A minibinder for an archaeal N-alpha-acetyltransferase

A phenylalanine on a loop of the target, surrounded by aromatic side chains from the binder, was the landmark of this site. The target was an archaeal N-alpha-acetyltransferase, and the binder was a helical protein of 79 residues. Nobody measured binding, and every structure and effect described here was predicted by computer.

The target sequence: MVESIEEKREFIIRNVRSDDIDAIIKVNRFTLPENYPYYFFVEHVRDWGEAFFVAVVDGEVVGYIMPRIETGFSNLRNFIPLVRKGHVVSIAVLEQYRRRGIGRQLLTSSMQKMREAYGAEEVYLEVRVSNVPAISLYEKLGYKKVRLLKHYYADGEDAYLMAAPLQ

The starting binder: VTFEEAEKKLKKKLKNGEITPKELQEKFLEQYQKFKHKWMLKTGSYNFEKLQEKFKEKYPELFYMYAAELIYVEEQENQ

The predicted pose of the binder on its target:
């Protein structure tokens, strides 16, 4: 019998299930001011669930990444009116579970499926300019600051639009 | 505002150096992204054609200037 070396793992990354939605909403409300109605989460699970992941610790959802696939203007190539893009619509990890690689694994898992399941050629997201840790993480994953979105958030903070190719 | 009116204004601005094609693109994409964000929060759904129609209704001059530049850029690349 071979014992698992990974008995000490603190978190599991898996695809979302419909019965995760209430837990995801709680994580969203505890972590982000951008809150969405219940049906918005239902639609994203239904339509893009293969790229939608949760992080679980001891049976509890502690983080999520909610994607969407959009056809529209490229963020990486000039004057390209129509490409398929992944959009990280919302990503959050409960504060007490941060800095454990959860955010990184949520992103890499989702980005892989955006390409594989949906044919996305690039990915993008918006991030508060003050969120230096998140920006640093995205840069390490190949995202670049593409555009400044002035007064993007409801409280008036600017956002960077950051984008990366998907290969 | 019509496409032809916006195109004429764009050609004048390009000739006078008031704007470059890249500056036009960045202005368009910034405004479009902000509009899309607000629209998505209100409607909860994504439809590219409907979003473009609604953006055009609110920002017709910017929309048509960018459309004209897309056509021009494509024509130069085919030269």
């Amino acid at each position: 019998m071979v014992e698992s070396i990974e008995e000490k793992r603190e978190f599991i990354i898996r695809n979302v299930r419909s019965d995760d939605i209430d837990a995801i909403i709680k994580v969203n409300r505890f972590t982000l001011p951008e809150n969405y109605p219940y049906y918005f989460f239902v639609e994203h699970v239904r339509d893009w669930g293969e790229a939608f992941f949760v992080a679980v610790v001891d049976g509890e959802v502690v983080g999520y990444i909610m994607p969407r696939i959009e056809t529209g203007f490229s963020n990486l190539r000039n004057f390209i009116p129509l490409v398929r893009k992944g959009h990280v619509v919302s990503i959050a990890v409960l504060e007490q579970y941060r800095r454990r690689g959860i955010g990184r694994q949520l992103l890499t898992s989702s980005m892989q499926k955006m390409r594989e399941a949906y044919g996305a050629e690039e990915v993008y997201l918006e991030v508060r300019v003050s969120n230096v840790p998140a920006i640093s993480l995205y840069e390490k994953l190949g995202y670049k600051k593409v555009r400044l979105l002035k007064h993007y958030y409801a409280d008036g903070e600017d956002a960077y639009l950051m984008a990366a190719p998907l290969q | 505002v019509t496409f032809e009116e916006a195109e004429k204004k764009l050609k004048k601005k390009l000739k006078n150096g008031e704007i470059t094609p890249k500056e036009l693109q960045e202005k368009f994409l910034e405004q479009y992204q902000k509009f899309k964000h607000k629209w998505m929060l209100k409607t909860g759904s994504y439809n590219f054609e409907k979003l473009q129609e609604k953006f055009k209704e609110k920002y017709p001059e910017l929309f048509y200037m960018y459309a004209a530049e897309l056509i021009y850029v494509e024509e130069q690349e085919n030269q």

That phenylalanine was the target's Phe73. The binder's second helix supplied most of the interface, running past it from the target's Phe79 toward its Tyr152.

In the first round, Q33N+H37F decreased predicted affinity, and the starting design stayed. On the binder's second helix, Gln33 had hydrogen bonded to the target's Glu126, and His37 to its Tyr152. Asparagine has a shorter reach and phenylalanine lacks ring nitrogens, but the variant could not be placed reliably, and this round alone could not separate the replacements.

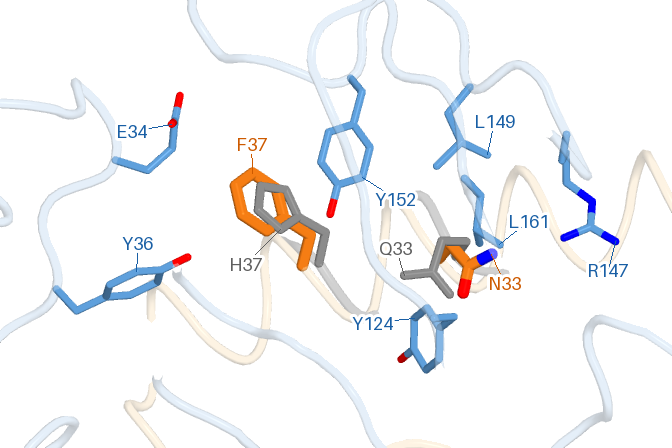
Q33N+H37F near the target's Tyr124, Leu149 and Tyr152, with old side chains in gray, new ones in orange and target residues in blue. Only one of the repeated predictions is pictured each time, with dashes for its possible hydrogen bonds; a bond that most other predictions lack is treated as absent in the text.

Next came K36Q, and predicted affinity increased sharply. Lys36, on the same helix, had formed a salt bridge with the target's Glu70 and a hydrogen bond with its Tyr124, but lay close to its Lys85. Glutamine hydrogen bonded to both Glu70 and Tyr124, so it probably kept the useful partners while escaping repulsion between positive charges. This became the best design so far.

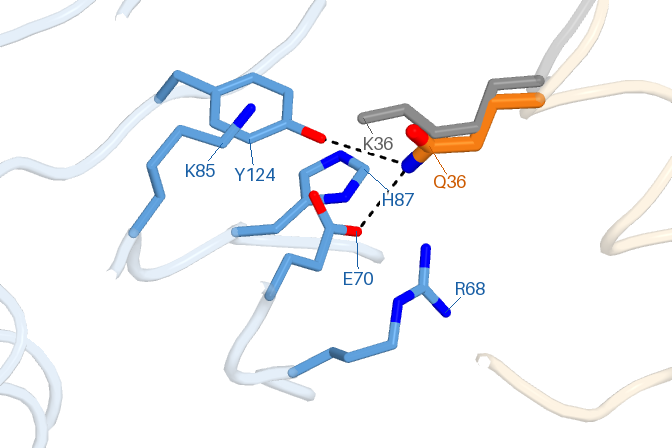
K36Q beside the target's Glu70, Lys85 and Tyr124.

On that background, H37W was computed to be strongly unfavorable. The binder's histidine had both rested against the target's Tyr152 and hydrogen bonded to it. Tryptophan gave no dependable complex, perhaps because its larger ring could not reproduce that geometry.

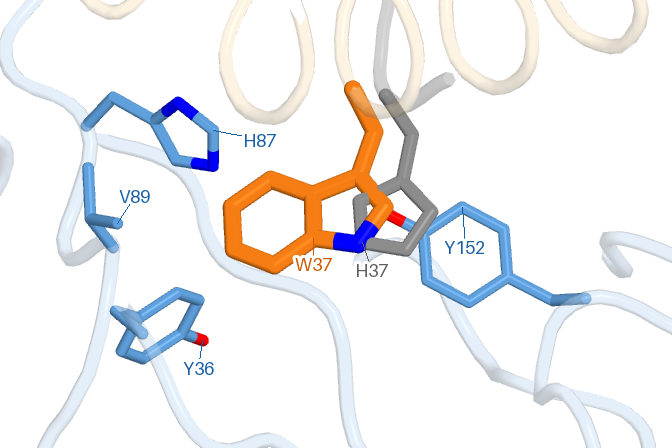
H37W with the target's Tyr36, His87 and Tyr152.

Round four, L29V, brought a large decrease in predicted affinity. Leu29 on the second helix had lain against the target's Phe73 and Arg147. The variant's position was uncertain, but valine is shorter and less suited to a helix, and either property could have mattered.

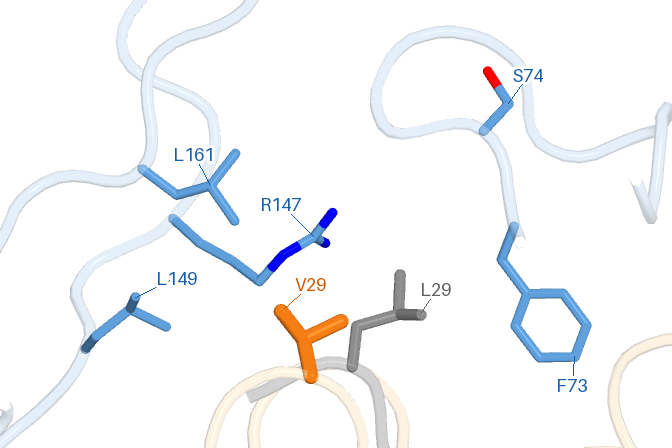
L29V near the target's Phe73 and Arg147.

The pair L29E+Y46Q was also computed to be very unfavorable. Tyr46, in a binder loop, had lain across the target's Arg68 and Glu70 and hydrogen bonded to the backbone of its Thr71. Losing that ring, or putting a charge in place of the binder's Leu29, might explain why no convincing arrangement emerged.

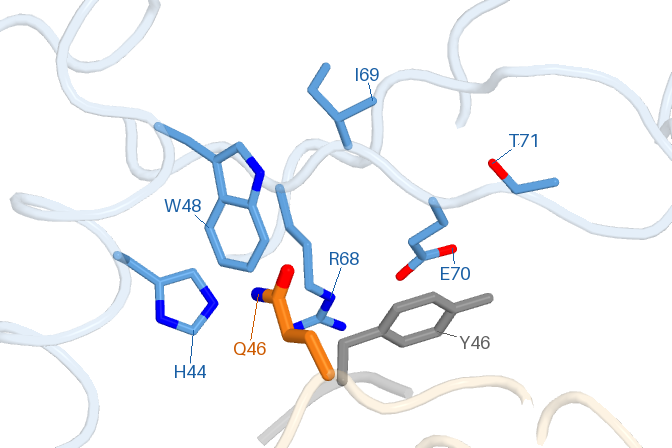
Y46Q, overlaid on the earlier design's pose, with the target's Trp48, Arg68, Glu70 and Thr71.

With H37I, predicted affinity fell steeply. The binder could not be docked with confidence, though isoleucine clearly offers neither the flat ring nor the hydrogen bond that histidine had presented to the target's Tyr152.

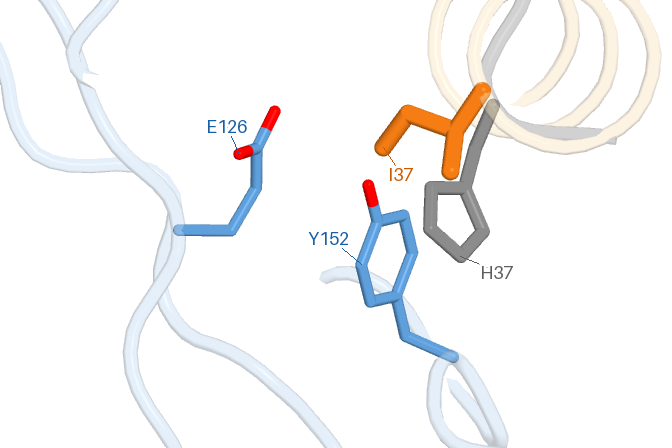
H37I, superimposed on the earlier design's pose, near the target's Glu126 and Tyr152.

Round seven, K22E+Q52L, increased predicted affinity. On the second helix, Lys22 had hydrogen bonded to the target's Asn78, whereas glutamate only grazed its Phe79. On the third helix, Gln52 had hardly reached the target's Phe73, whereas leucine settled against the ring. The added hydrophobic contact was a plausible cause, although neither replacement was tested alone. Both were carried forward.

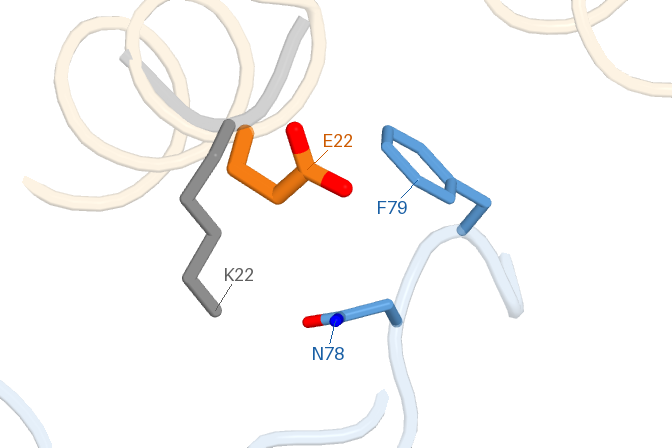
K22E beside the target's Asn78 and Phe79.

Y46L followed and was computed to be much less favorable than the best design so far. Leucine still touched the target's Glu70, but lost the tyrosine's contacts with its Trp48 and Arg68 and the bond to its Thr71 backbone. Hydrophobic character alone was apparently too little for this loop position.

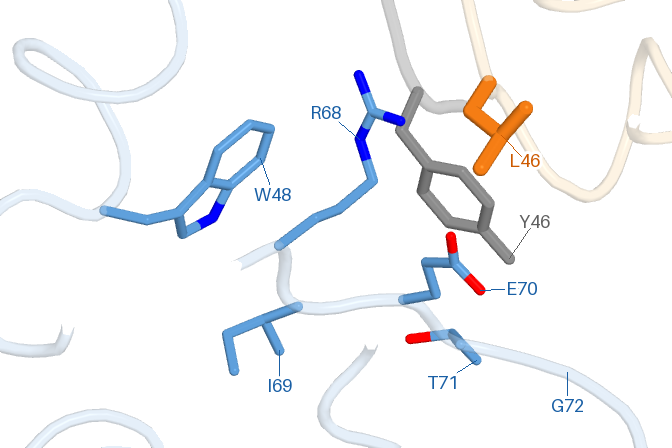
Y46L among the target's Trp48, Arg68, Glu70 and Thr71.

Q33N on its own left predicted affinity essentially unchanged and was not kept. Glutamine had hydrogen bonded to the target's Tyr124 and Glu126. Asparagine bonded to its Arg147 instead and stayed against its Leu149, which may have compensated. This cast suspicion on H37F in the first round, although the background had since changed.

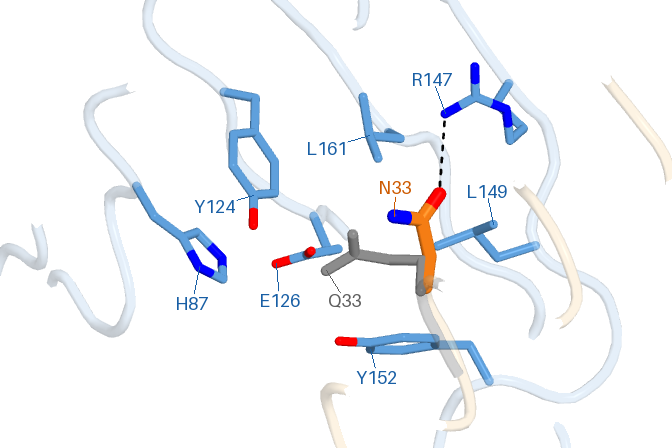
Q33N with the target's Tyr124, Glu126, Arg147 and Leu149.

In round ten, L29V+E30D greatly decreased predicted affinity. Glu30 on the second helix had touched the target's Leu149 and hydrogen bonded to the backbone of its Lys150. Aspartate might have fallen short, but there was no trustworthy structure to inspect, and L29V had already been very costly alone.

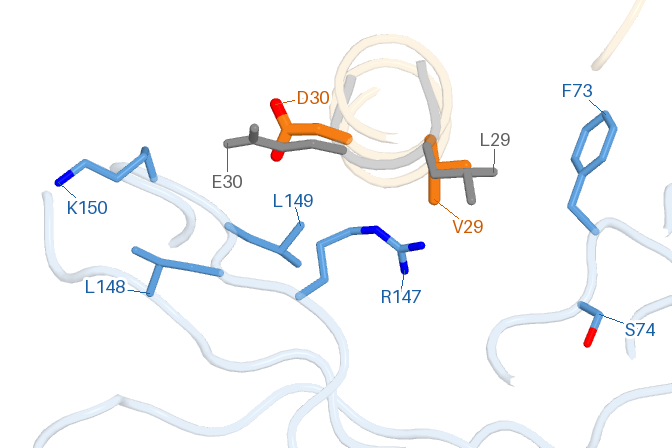
L29V+E30D near the target's Phe73, Arg147, Leu149 and Lys150.

F28L+E30L was computed to be highly unfavorable as well. It removed the binder's Phe28 ring from beside the target's Phe73, along with the carboxylate that had bonded to the target's Lys150 backbone. The complex was left poorly defined, and either loss could have been responsible.

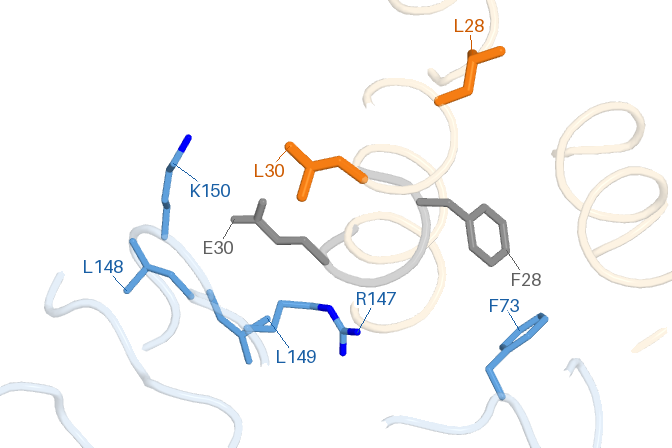
F28L+E30L, mapped onto the earlier design's pose, with the target's Phe73, Leu149 and Lys150.

Then came E22K+Y46D, for which predicted affinity decreased. The restored lysine only brushed the target's Asn78. Aspartate kept contact with the target's Trp48 but lost the tyrosine's other partners. New contacts appeared through the binder's Met40 and Gly44, though the contacts did not clearly explain why this pair cost less than Y46L.

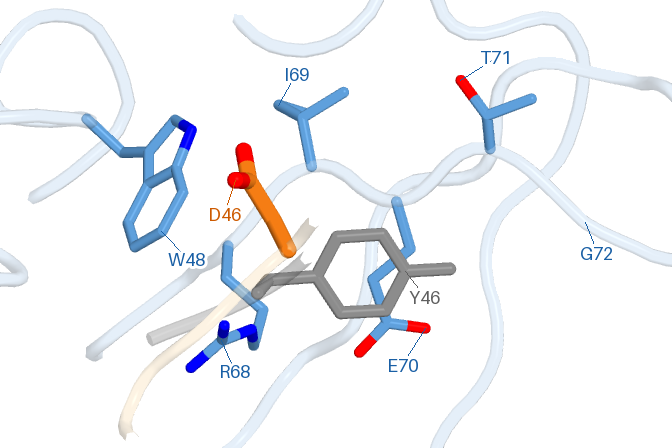
Y46D among the target's Trp48, Arg68, Glu70 and Thr71.

Q25Y, early in the second helix, was computed to be unfavorable. Glutamine had nestled against the target's Asn78 and Phe79, hydrogen bonding to the former and to the backbone of the latter. Tyrosine retained only the packing with Phe79, suggesting that this loop needed a polar partner too.

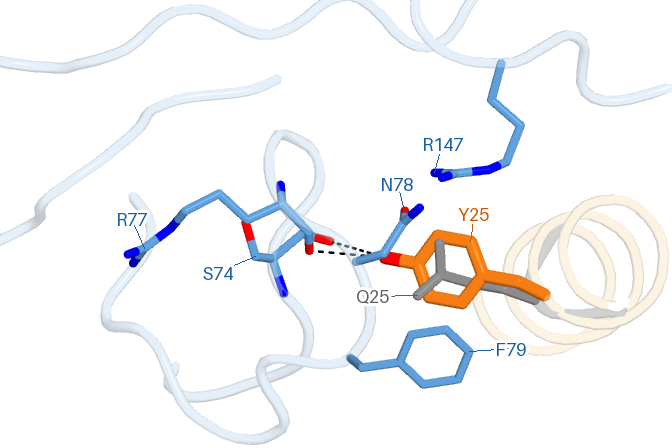
Q25Y beside the target's Asn78 and Phe79.

With E22M, predicted affinity increased. Where glutamate had scarcely met the target's Phe79, methionine lay against both it and the neighboring Asn78, and the binder's Tyr66 regained contact with that ring. A flexible, nonpolar chain probably suited this aromatic surface better than a charge, and the replacement was kept.

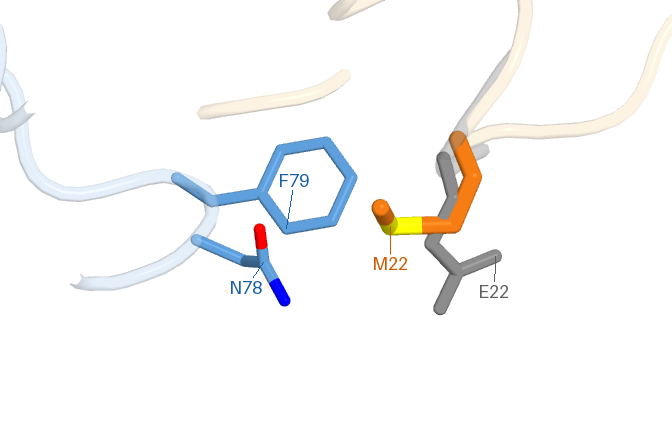
E22M next to the target's Asn78 and Phe79.

L29A produced a steep decrease in predicted affinity. Alanine still touched the target's Arg147 but no longer reached its Phe73. Because alanine is comfortable in a helix, lost reach was the simplest explanation shared by this result and L29V.

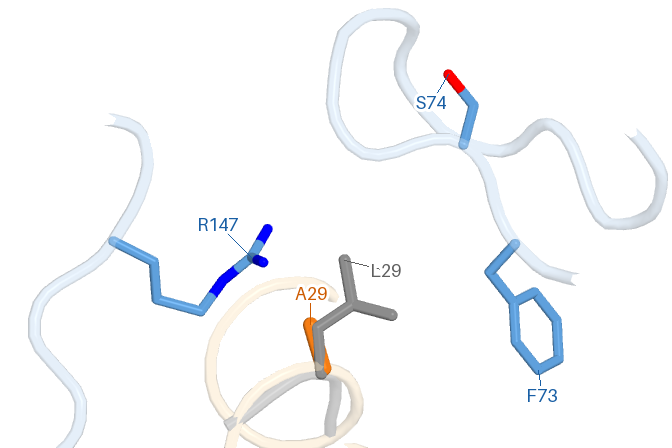
L29A with the target's Phe73, Ser74 and Arg147.

The best design overall came from round fourteen and carried K22M+K36Q+Q52L relative to the start. Its predicted affinity was far higher, and its interface was modelled with confidence.

Its sequence: VTFEEAEKKLKKKLKNGEITPMELQEKFLEQYQKFQHKWMLKTGSYNFEKLLEKFKEKYPELFYMYAAELIYVEEQENQ

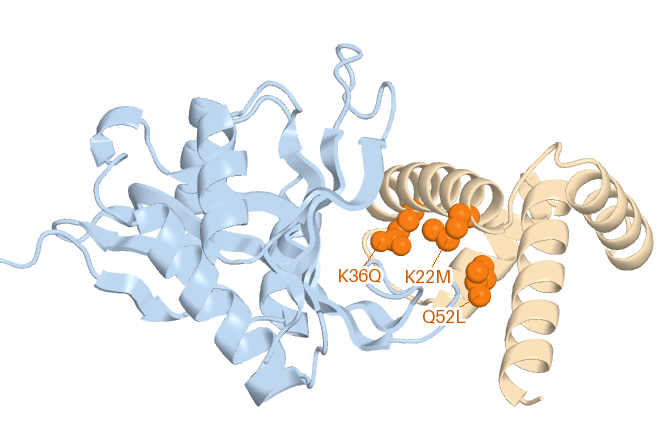
The whole final complex, with the target in pale blue, the binder in pale orange and the side chains of K22M+K36Q+Q52L as orange spheres.

So what did this target want? The predictions favored hydrophobic cover for the target's Phe73, with a full-length leucine at binder position 29, accompanied by Phe28 and probably helped by Leu52. Beside the target's Asn78 and Phe79, they favored the binder's nonpolar Met22 together with its hydrogen-bonding Gln25. Near the target's Glu70 and Lys85, they preferred neutral, polar Gln36, the largest single gain. They also favored keeping the binder's His37 and Tyr46, rings that both packed and hydrogen bonded, while position 33 accepted either amide. The things to avoid in the binder, by these predictions, were a positive charge at 36, a shorter side chain at 29, and replacements at 25, 37 or 46 that gave up the existing hydrogen bonds.